# Designing a minibinder against CcmA

A phenylalanine on a β-strand is the only aromatic side chain at our site on the cell shape determination protein CcmA, from an Oceanospirillaceae bacterium. An arginine lies further along that strand, and a nearby helix presents leucines and an isoleucine.

Target sequence: MAIFNKITTTPSVTGVTAVTIIANGNRFVGDIEVTGQLQVDGLMEGSIRAEDAMTIGSQGSINGRIRGHLVQVAGHFEGEIWCDDLVIFPTGEVSGQVHCRQMVVENGGSFIGQRDQWSPESDDSDADAQQSSALLATIEPLLE

Starting binder: SFASAKAIKKLVKKYNLDVFGEDEDDYSYEVEFTFDGYNYNVQVDKDGNFFLEKEFKKGKSFEHYQNIPDEKKRMKFIERLFKALFGQ

Co-folded model of the target and the binder:
């Protein structure tokens, strides 16, 4: 009667992935690389690599660079993002340069800056950066 | 047609923008036009979401998404934006 499930029954425990948390009230300056999920509810400056998913909570603020698969923003981000999917929640604000295959801005969320559909790196970025800077300088005073 | 869509239509005519696409339903309005050699896409909806795109080349653009729920503020923003970008 022993059916051994050595191959089939050791179900992965629901796929639980380790979660790293920078809690509200904390400030991190540096580089972070996580293999699981990352939740940022505090302040961060630097570079992030999150292989799975990361979330900037509504109290979180990041200035720097992000590389990940799924990036979700309910707080504030400024800098550069490389990801497959970017989701900006109603409270989220993203500015800078985003390289992604898909971007969703939910009602109430905001984005301003350069968007590259995740494509080869060859581009004439100096000219585009100048155009983007001029647009930003024109639009920012109107955002009050 | 809702107030923000009407405002954009008036501004497109005011600045004589070269429209090559336009779509409207009960909820949203979108217009595509060229200016100074670049393609632009402007969208607005009844929830106050505003979108502007200036395309540099395929797959690369400047984008601005913002929700402005107060209709008066939204209309003023759109008017000021068009004047700043396309007025001269």
């Amino acid at each position: 009667m022993a059916i051994f499930n050595k191959i089939t029954t050791t179900p992965s425990v629901t796929g639980v992935t380790a979660v790293t948390i920078i809690a509200n009230g904390n400030r991190f300056v540096g580089d972070i690389e996580v293999t699981g999920q990352l939740q940022v509810d505090g302040l961060m400056e630097g570079s992030i690599r999150a292989e799975d998913a990361m979330t900037i909570g509504s109290q979180g603020s990041i200035n720097g660079r992000i590389r990940g698969h799924l990036v979700q923003v309910a707080g504030h981000f400024e800098g550069e993002i490389w990801c497959d999917d970017l989701v900006i929640f109603p409270t989220g604000e993203v500015s800078g340069q985003v390289h992604c295959r898909q971007m969703v801005v939910e009602n109430g969320g905001s984005f301003i800056g350069q968007r590259d559909q995740w494509s080869p790196e060859s581009d004439d970025s100096d000219a585009d950066a100048q155009q983007s800077s001029a647009l930003l300088a024109t639009i920012e005073p109107l955002l009050e | 047609s809702f107030a923000s869509a009407k405002a954009i239509k008036k501004l497109v005519k005011k600045y004589n923008l070269d429209v090559f696409g336009e779509d409207e339903d009960d909820y949203s309005y979108e217009v595509e036009f060229t200016f100074d050699g670049y393609n632009y896409n402007v969208q607005v909806d009844k929830d106050g979401n505003f979108f502007l795109e200036k395309e540099f080349k395929k797959g690369k653009s400047f984008e601005h998404y913002q929700n402005i729920p107060d209709e008066k503020k939204r209309m003023k923003f759109i008017e000021r934006l068009f004047k700043a970008l396309f007025g001269q």

The binder has 88 residues, so every higher number below belongs to the target. Its strand 5 pairs with the target strand carrying Phe111 and Arg115, while its strand 4 and helix 2 meet the target helix. All structures and effects on binding described here are computed, not measured in a laboratory. Each variant is built on the best design so far, called the current lead.

## 1. Y38Q + K57N

Binder Tyr38, on strand 3, grazes target Gln131, and Lys57, on strand 4, forms a salt bridge with Asp124. Grafting Y38Q + K57N onto the starting design is predicted to loosen its grip greatly, so both are dropped.

Gln38 hydrogen-bonds to Gln131, but Asn57 makes no lasting contact, and binder Lys60 loses its salt bridge to Asp128. Lost charge pairing may outweigh the new bond.

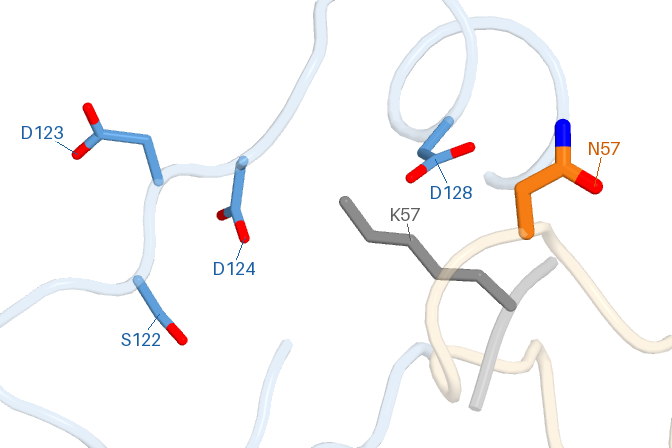
K57N near target Asp123, Asp124 and Asp128, with the old side chain gray, the new one orange and target residues blue. Dashes in these pictures mark polar contacts in a single prediction; the text goes by what most predictions agree on, which may be fewer bonds.

## 2. G21D + D45N

Neither Gly21, on binder strand 1, nor Asp45, on strand 3, keeps contact with the target. Relative to the current lead, G21D + D45N is predicted to bind better, and both substitutions are carried forward.

The new residues also stay off the interface. Elsewhere, binder Asn49 gains a hydrogen bond to the Gly108 backbone and Lys57 a salt bridge to Asp128, so the benefit is presumably indirect.

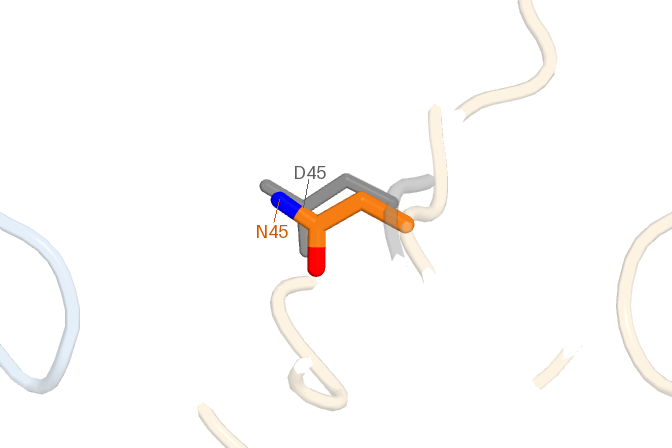
D45N, with no target residue close enough to be drawn.

## 3. K54Q + E63F

Binder Lys54, on strand 4, hydrogen-bonds to Gln131 and rests against Leu135. Glu63, on strand 5, lies against Phe111, forms a salt bridge with Arg115 and pairs backbones with Gly113. Adding K54Q + E63F is expected to make binding much weaker, and the lead stands.

The binder can no longer be placed reliably on the target. Losing either charged side chain could be responsible.

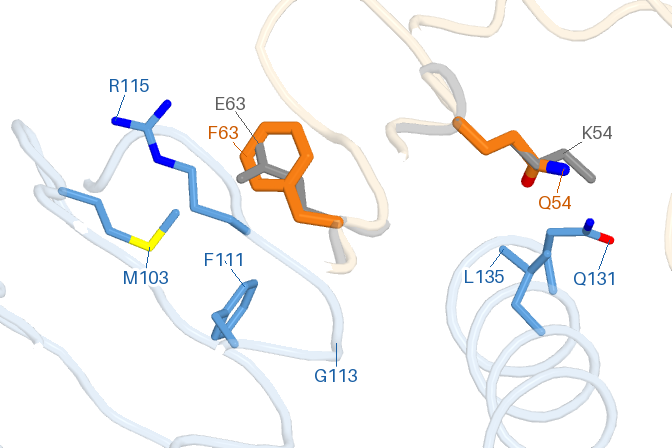
K54Q + E63F with target Phe111, Arg115, Gln131 and Leu135.

## 4. E63I + Q66T

Binder Glu63, the partner of Arg115, now changes alongside Gln66, which brushes Gly109, Ser110 and Leu143 from strand 5. Against the current lead, E63I + Q66T is predicted to give a far poorer binder and is discarded.

Thr66 remains peripheral. Ile63 keeps the packing and backbone bond but cannot form the salt bridge, a plausible cost. Binder Asn49 also loses its bond to Gly108.

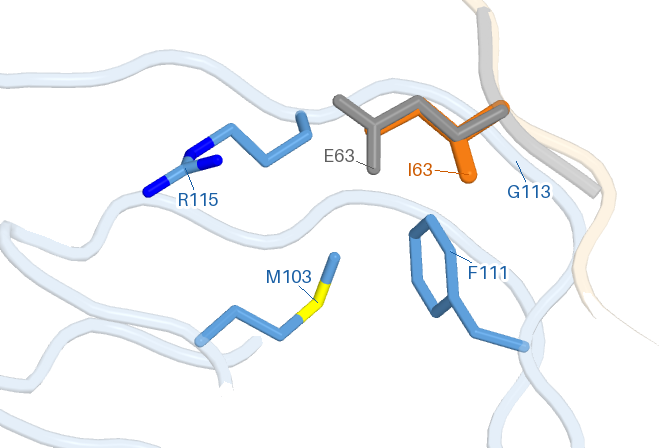
E63I beside target Met103, Phe111, Gly113 and Arg115.

## 5. Y38Q + F56K

Binder Tyr38 only skims Gln131, whereas Phe56, on strand 4, sits against Gln114, Asp128, Gln131 and Ser132. Grafting Y38Q + F56K onto the current lead sharply loosens its modelled grip, so neither is kept.

No dependable arrangement of the complex emerges. A flexible lysine may be a poor replacement for the broad ring, although its effect is not isolated.

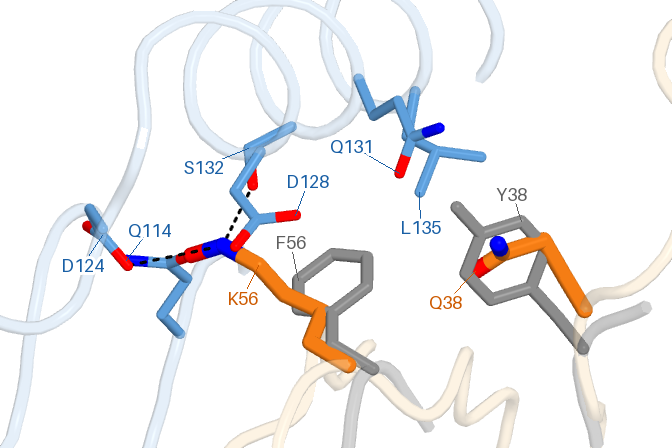
Y38Q + F56K with target Gln114, Asp128, Gln131 and Ser132.

## 6. G59Y + F62L

Gly59, in a binder loop, pairs backbones with Gln117. Phe62, on strand 5, wedges between the target's strand (Ile112, Gly113) and helix (Ser132, Leu135, Leu136, Ile139). Relative to the current lead, G59Y + F62L is predicted to bind far worse and is set aside.

The binder's position becomes too uncertain to read contacts. Leucine may underfill the pocket, or tyrosine may strain the loop.

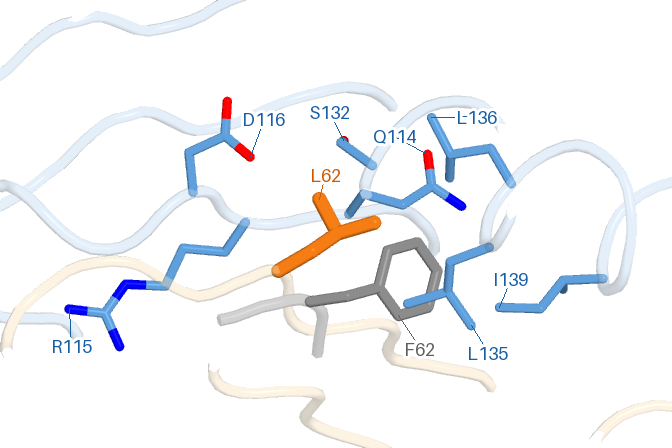
F62L among target Ser132, Leu135, Leu136 and Ile139.

## 7. Y38V + E63M

These substitutions replace binder Tyr38, at the fringe of Gln131, and Glu63, against Phe111 and Arg115. Adding them is expected to make binding much weaker, so the lead is unchanged.

Val38 has no stable target contact. Met63, like isoleucine, preserves packing and backbone pairing without the salt bridge, again suggesting that the charge helps in this lead.

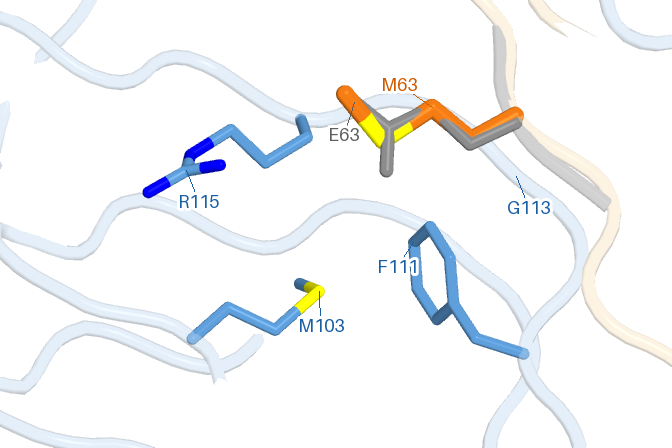
E63M beside target Phe111, Gly113 and Arg115.

## 8. G59H + F77Y

Binder Gly59 bonds to the Gln117 backbone, and Phe77, on helix 2, leans on Leu142 and Leu143. Against the current lead, G59H + F77Y is predicted to leave binding about unchanged and is not adopted.

His59 retains the backbone bond and adds a hydrogen bond to Gln117, while Tyr77 meets the same leucines. Glycine thus seems dispensable at 59, which casts more suspicion on F62L in variant 6.

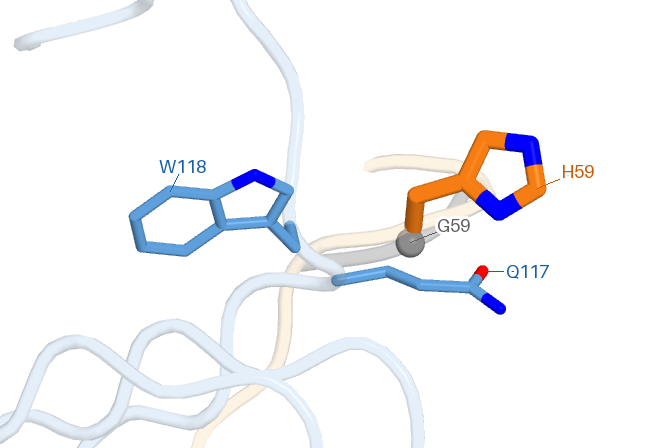
G59H next to target Gln117 and Trp118.

## 9. A7L + Q66K

Ala7, on binder helix 1, is off the interface, and Gln66 lightly touches Gly109, Ser110 and Leu143. Grafting A7L + Q66K onto the current lead improves its predicted grip, making this the new lead.

Leu7 makes no lasting target contact, but Lys66 settles against Leu143, as does binder Ile68, and Tyr38 gains a hydrogen bond to Gln131. Lysine's long hydrocarbon stem may suit the leucine, though Leu7 could contribute indirectly.

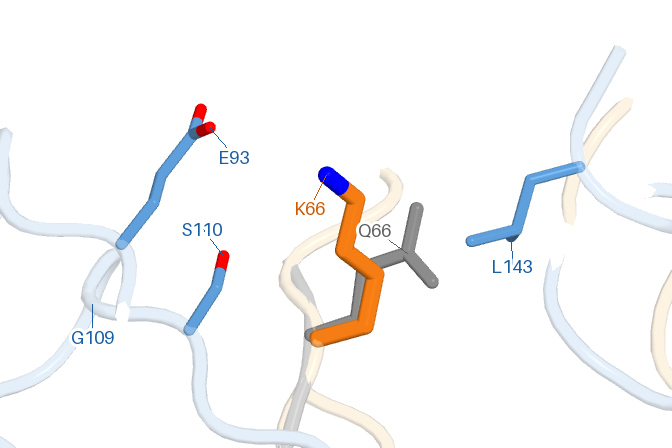
Q66K with target Glu93, Gly109, Ser110 and Leu143.

## 10. H64I + Y65I

On binder strand 5, His64 contacts Ile112 and Ile139, while Tyr65 covers Met103, Val105 and Phe111 and bonds to the Phe111 backbone. Relative to the current lead, H64I + Y65I is predicted to bind better, and both are carried forward.

Ile64 keeps the same partners, and Ile65 keeps all but Met103, so added contacts do not explain the gain. Isoleucine favors β-strands and may match these nonpolar surfaces better.

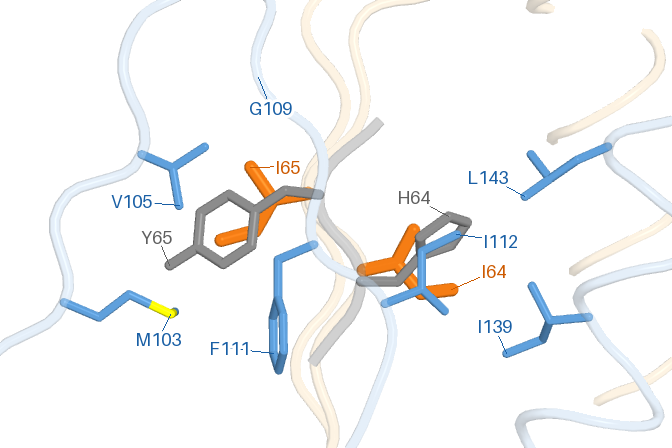
H64I + Y65I with target Val105, Phe111, Ile112 and Ile139.

## 11. I64Y + N67S

Binder Ile64 lies against Ile112 and Ile139, and Asn67, further along strand 5, against Gly108. Adding I64Y + N67S is expected to make binding far weaker, and the pair is dropped.

Both new residues keep those partners, but binder Phe62 loses Leu136. The bulky tyrosine may disturb the neighboring pocket, although serine could share the blame.

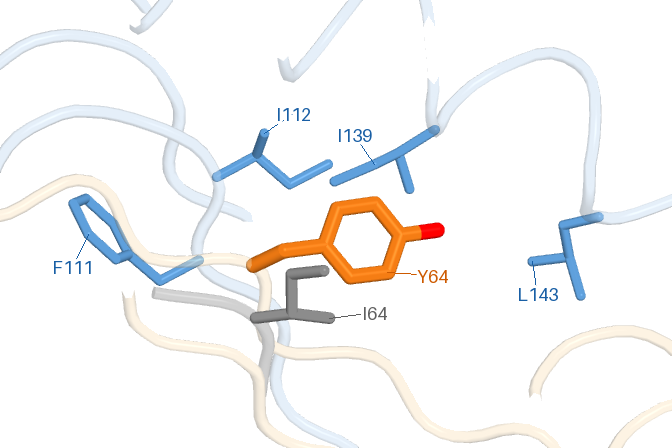
I64Y near target Phe111, Ile112, Ile139 and Leu143.

## 12. K54Y + F62Q

Binder Lys54 hydrogen-bonds to Gln131, and Phe62 fills the pocket between target strand and helix. Against the current lead, K54Y + F62Q is predicted to give a much poorer binder and is discarded.

Tyr54 merely grazes the helix, and neither it nor Tyr38 bonds to Gln131. Gln62 contacts Gln114 and Leu135 but abandons most of the pocket, which probably disfavors a polar amide.

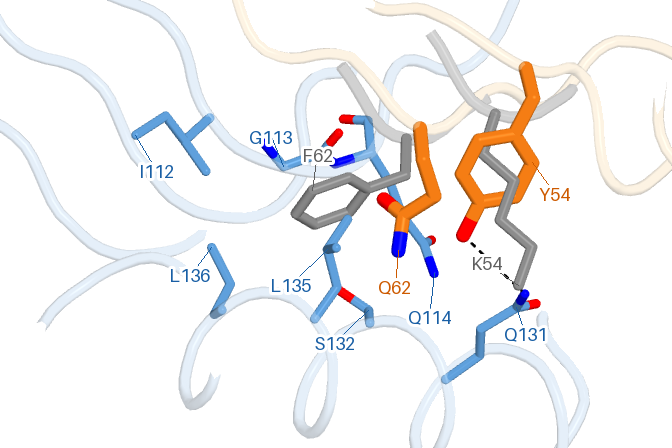
K54Y + F62Q with target Ile112, Gln114, Gln131 and Leu135.

## 13. Y38N + F62T

Binder Tyr38 bonds to Gln131, while Phe62 reaches from Ile112 across to Ile139. Grafting Y38N + F62T onto the current lead is predicted to loosen its grip greatly, so the lead stands.

Asn38 loses touch with the target. Thr62 hydrogen-bonds to Ser132 and retains Leu135 and Leu136, but gives up Ile112, Gly113 and Ile139. It seems too small to span the pocket.

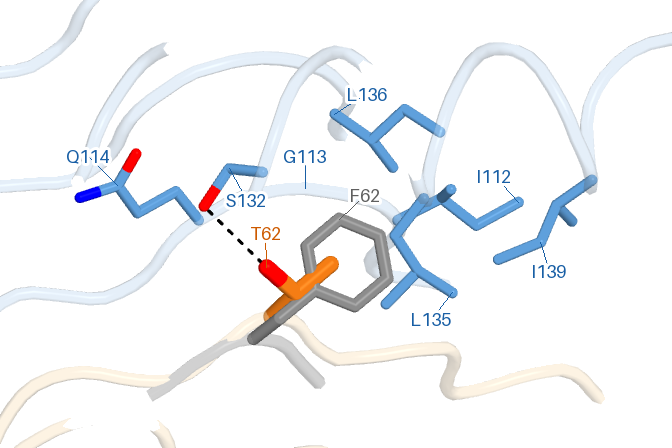
F62T among target Ile112, Ser132, Leu135, Leu136 and Ile139.

## 14. K57P + I65Y

In this lead, binder Lys57 only skims Asp123 and Asp128, and Ile65 rests on Val105 and Phe111. Relative to the current lead, K57P + I65Y is predicted to bind worse and is not kept.

Tyr65 regains Met103 and adds a backbone hydrogen bond to Ser110. However, Pro57 hardly reaches Asp128, and the binder loses Gly59's bond to Gln117 and Lys60's salt bridge to Asp128. Proline may distort the adjoining turn.

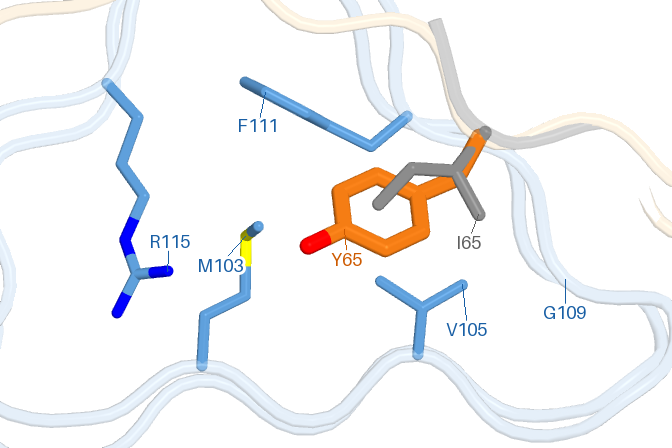
I65Y beside target Met103, Val105 and Phe111.

## 15. Y38I + E63V

Binder Tyr38 bonds to Gln131, and Glu63 contacts Phe111 and Arg115 while pairing backbones with Gly113. Adding Y38I + E63V is expected to make little difference to binding, and the lead is retained.

Ile38 leaves the interface, and Val63 keeps Phe111 and the backbone bond. Glu63 already lacks its salt bridge in this lead, which may explain why it can now be replaced.

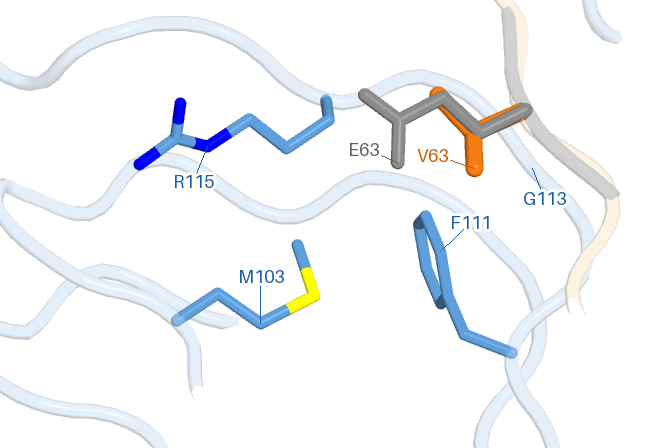
E63V beside target Phe111, Gly113 and Arg115.

## 16. R80Q + A84E

On binder helix 2, Arg80 lies against Leu142, and Ala84 brushes Thr138 and Leu142. Against the current lead, R80Q + A84E is predicted to give a roughly equivalent binder and is not adopted.

Gln80 still meets Leu142, and Glu84 reaches Thr138. Neither position forms a salt bridge to the target, so charge may matter little here.

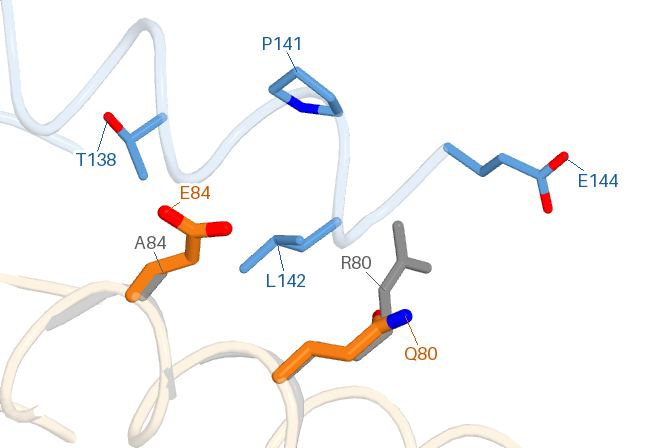
R80Q + A84E near target Thr138, Pro141, Leu142 and Glu144.

## 17. F77M + L81V

Also on binder helix 2, Phe77 contacts Leu142 and Leu143, and Leu81 contacts Ile139 and Leu142. Grafting F77M + L81V onto the current lead leaves its modelled grip about the same, so the lead stays.

Met77 keeps Leu143 and Val81 keeps Ile139, but both release Leu142. New packing by binder Ile64 on Leu143 and Leu85 on Ile139 may compensate.

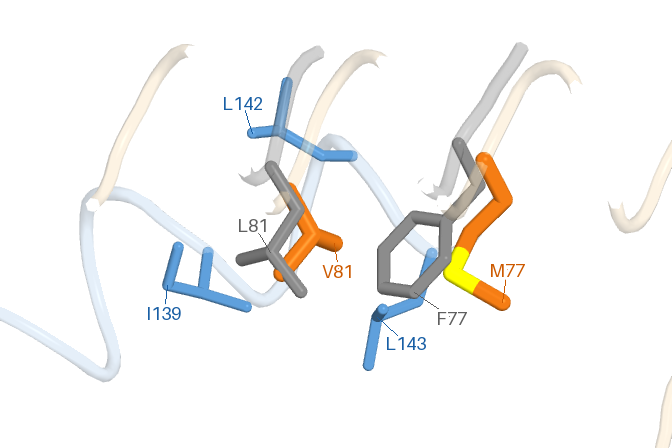
F77M + L81V with target Ile139, Leu142 and Leu143.

## 18. E63Q + L81F

Binder Glu63 sits against Phe111 and Arg115, and Leu81 against Ile139 and Leu142. Relative to the current lead, E63Q + L81F is predicted to bind worse and is dropped.

Both positions keep their partners, but binder Phe62 loses Ile112. Since valine is tolerated at 63 in this lead, crowding by the larger Phe81 is a plausible, unproven cause.

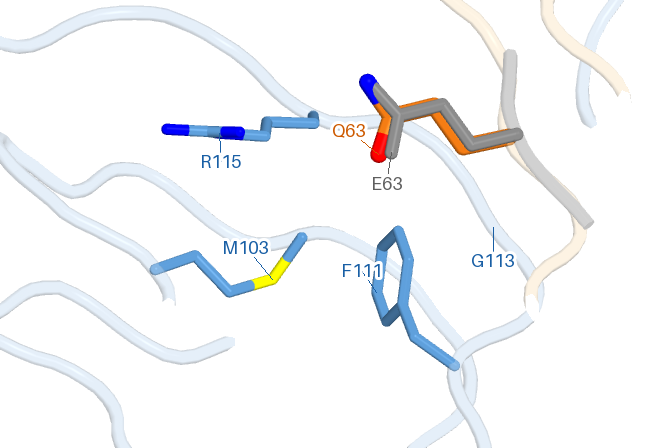
E63Q beside target Met103, Phe111, Gly113 and Arg115.

## What the target asks of a binder

The best design is variant 10, which carries A7L + G21D + D45N + H64I + Y65I + Q66K. It is predicted to bind far better than the start, with a confidently modelled interface.

Final binder: SFASAKLIKKLVKKYNLDVFDEDEDDYSYEVEFTFDGYNYNVQVNKDGNFFLEKEFKKGKSFEIIKNIPDEKKRMKFIERLFKALFGQ

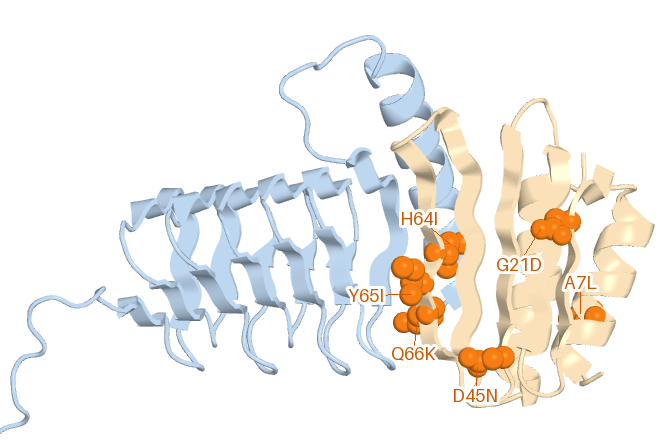
The final complex, with the target pale blue, the binder pale orange and side chains that differ from the start as orange spheres.

The predictions favor a binder strand that pairs with the target backbone from Phe111 to Gln117, with binder Phe62 filling the pocket between strand and helix. They also favor keeping the binder's Phe56 ring and the lysines at 57 and 60, near the target's aspartates, along with Lys54 at Gln131. Isoleucines at binder positions 64 and 65 and lysine at 66 appear to suit the nonpolar surface. Because substitutions come in pairs, each individual preference is an inference.

Binder helix 2 seems more forgiving, accepting different hydrophobic residues at 77 and 81 and altered charge at 80 and 84. Glutamate looks the safest choice at 63, especially when it pairs with target Arg115. The predictions argue against smaller or polar residues at binder position 62, proline at 57, and possibly large rings at 64 or 81.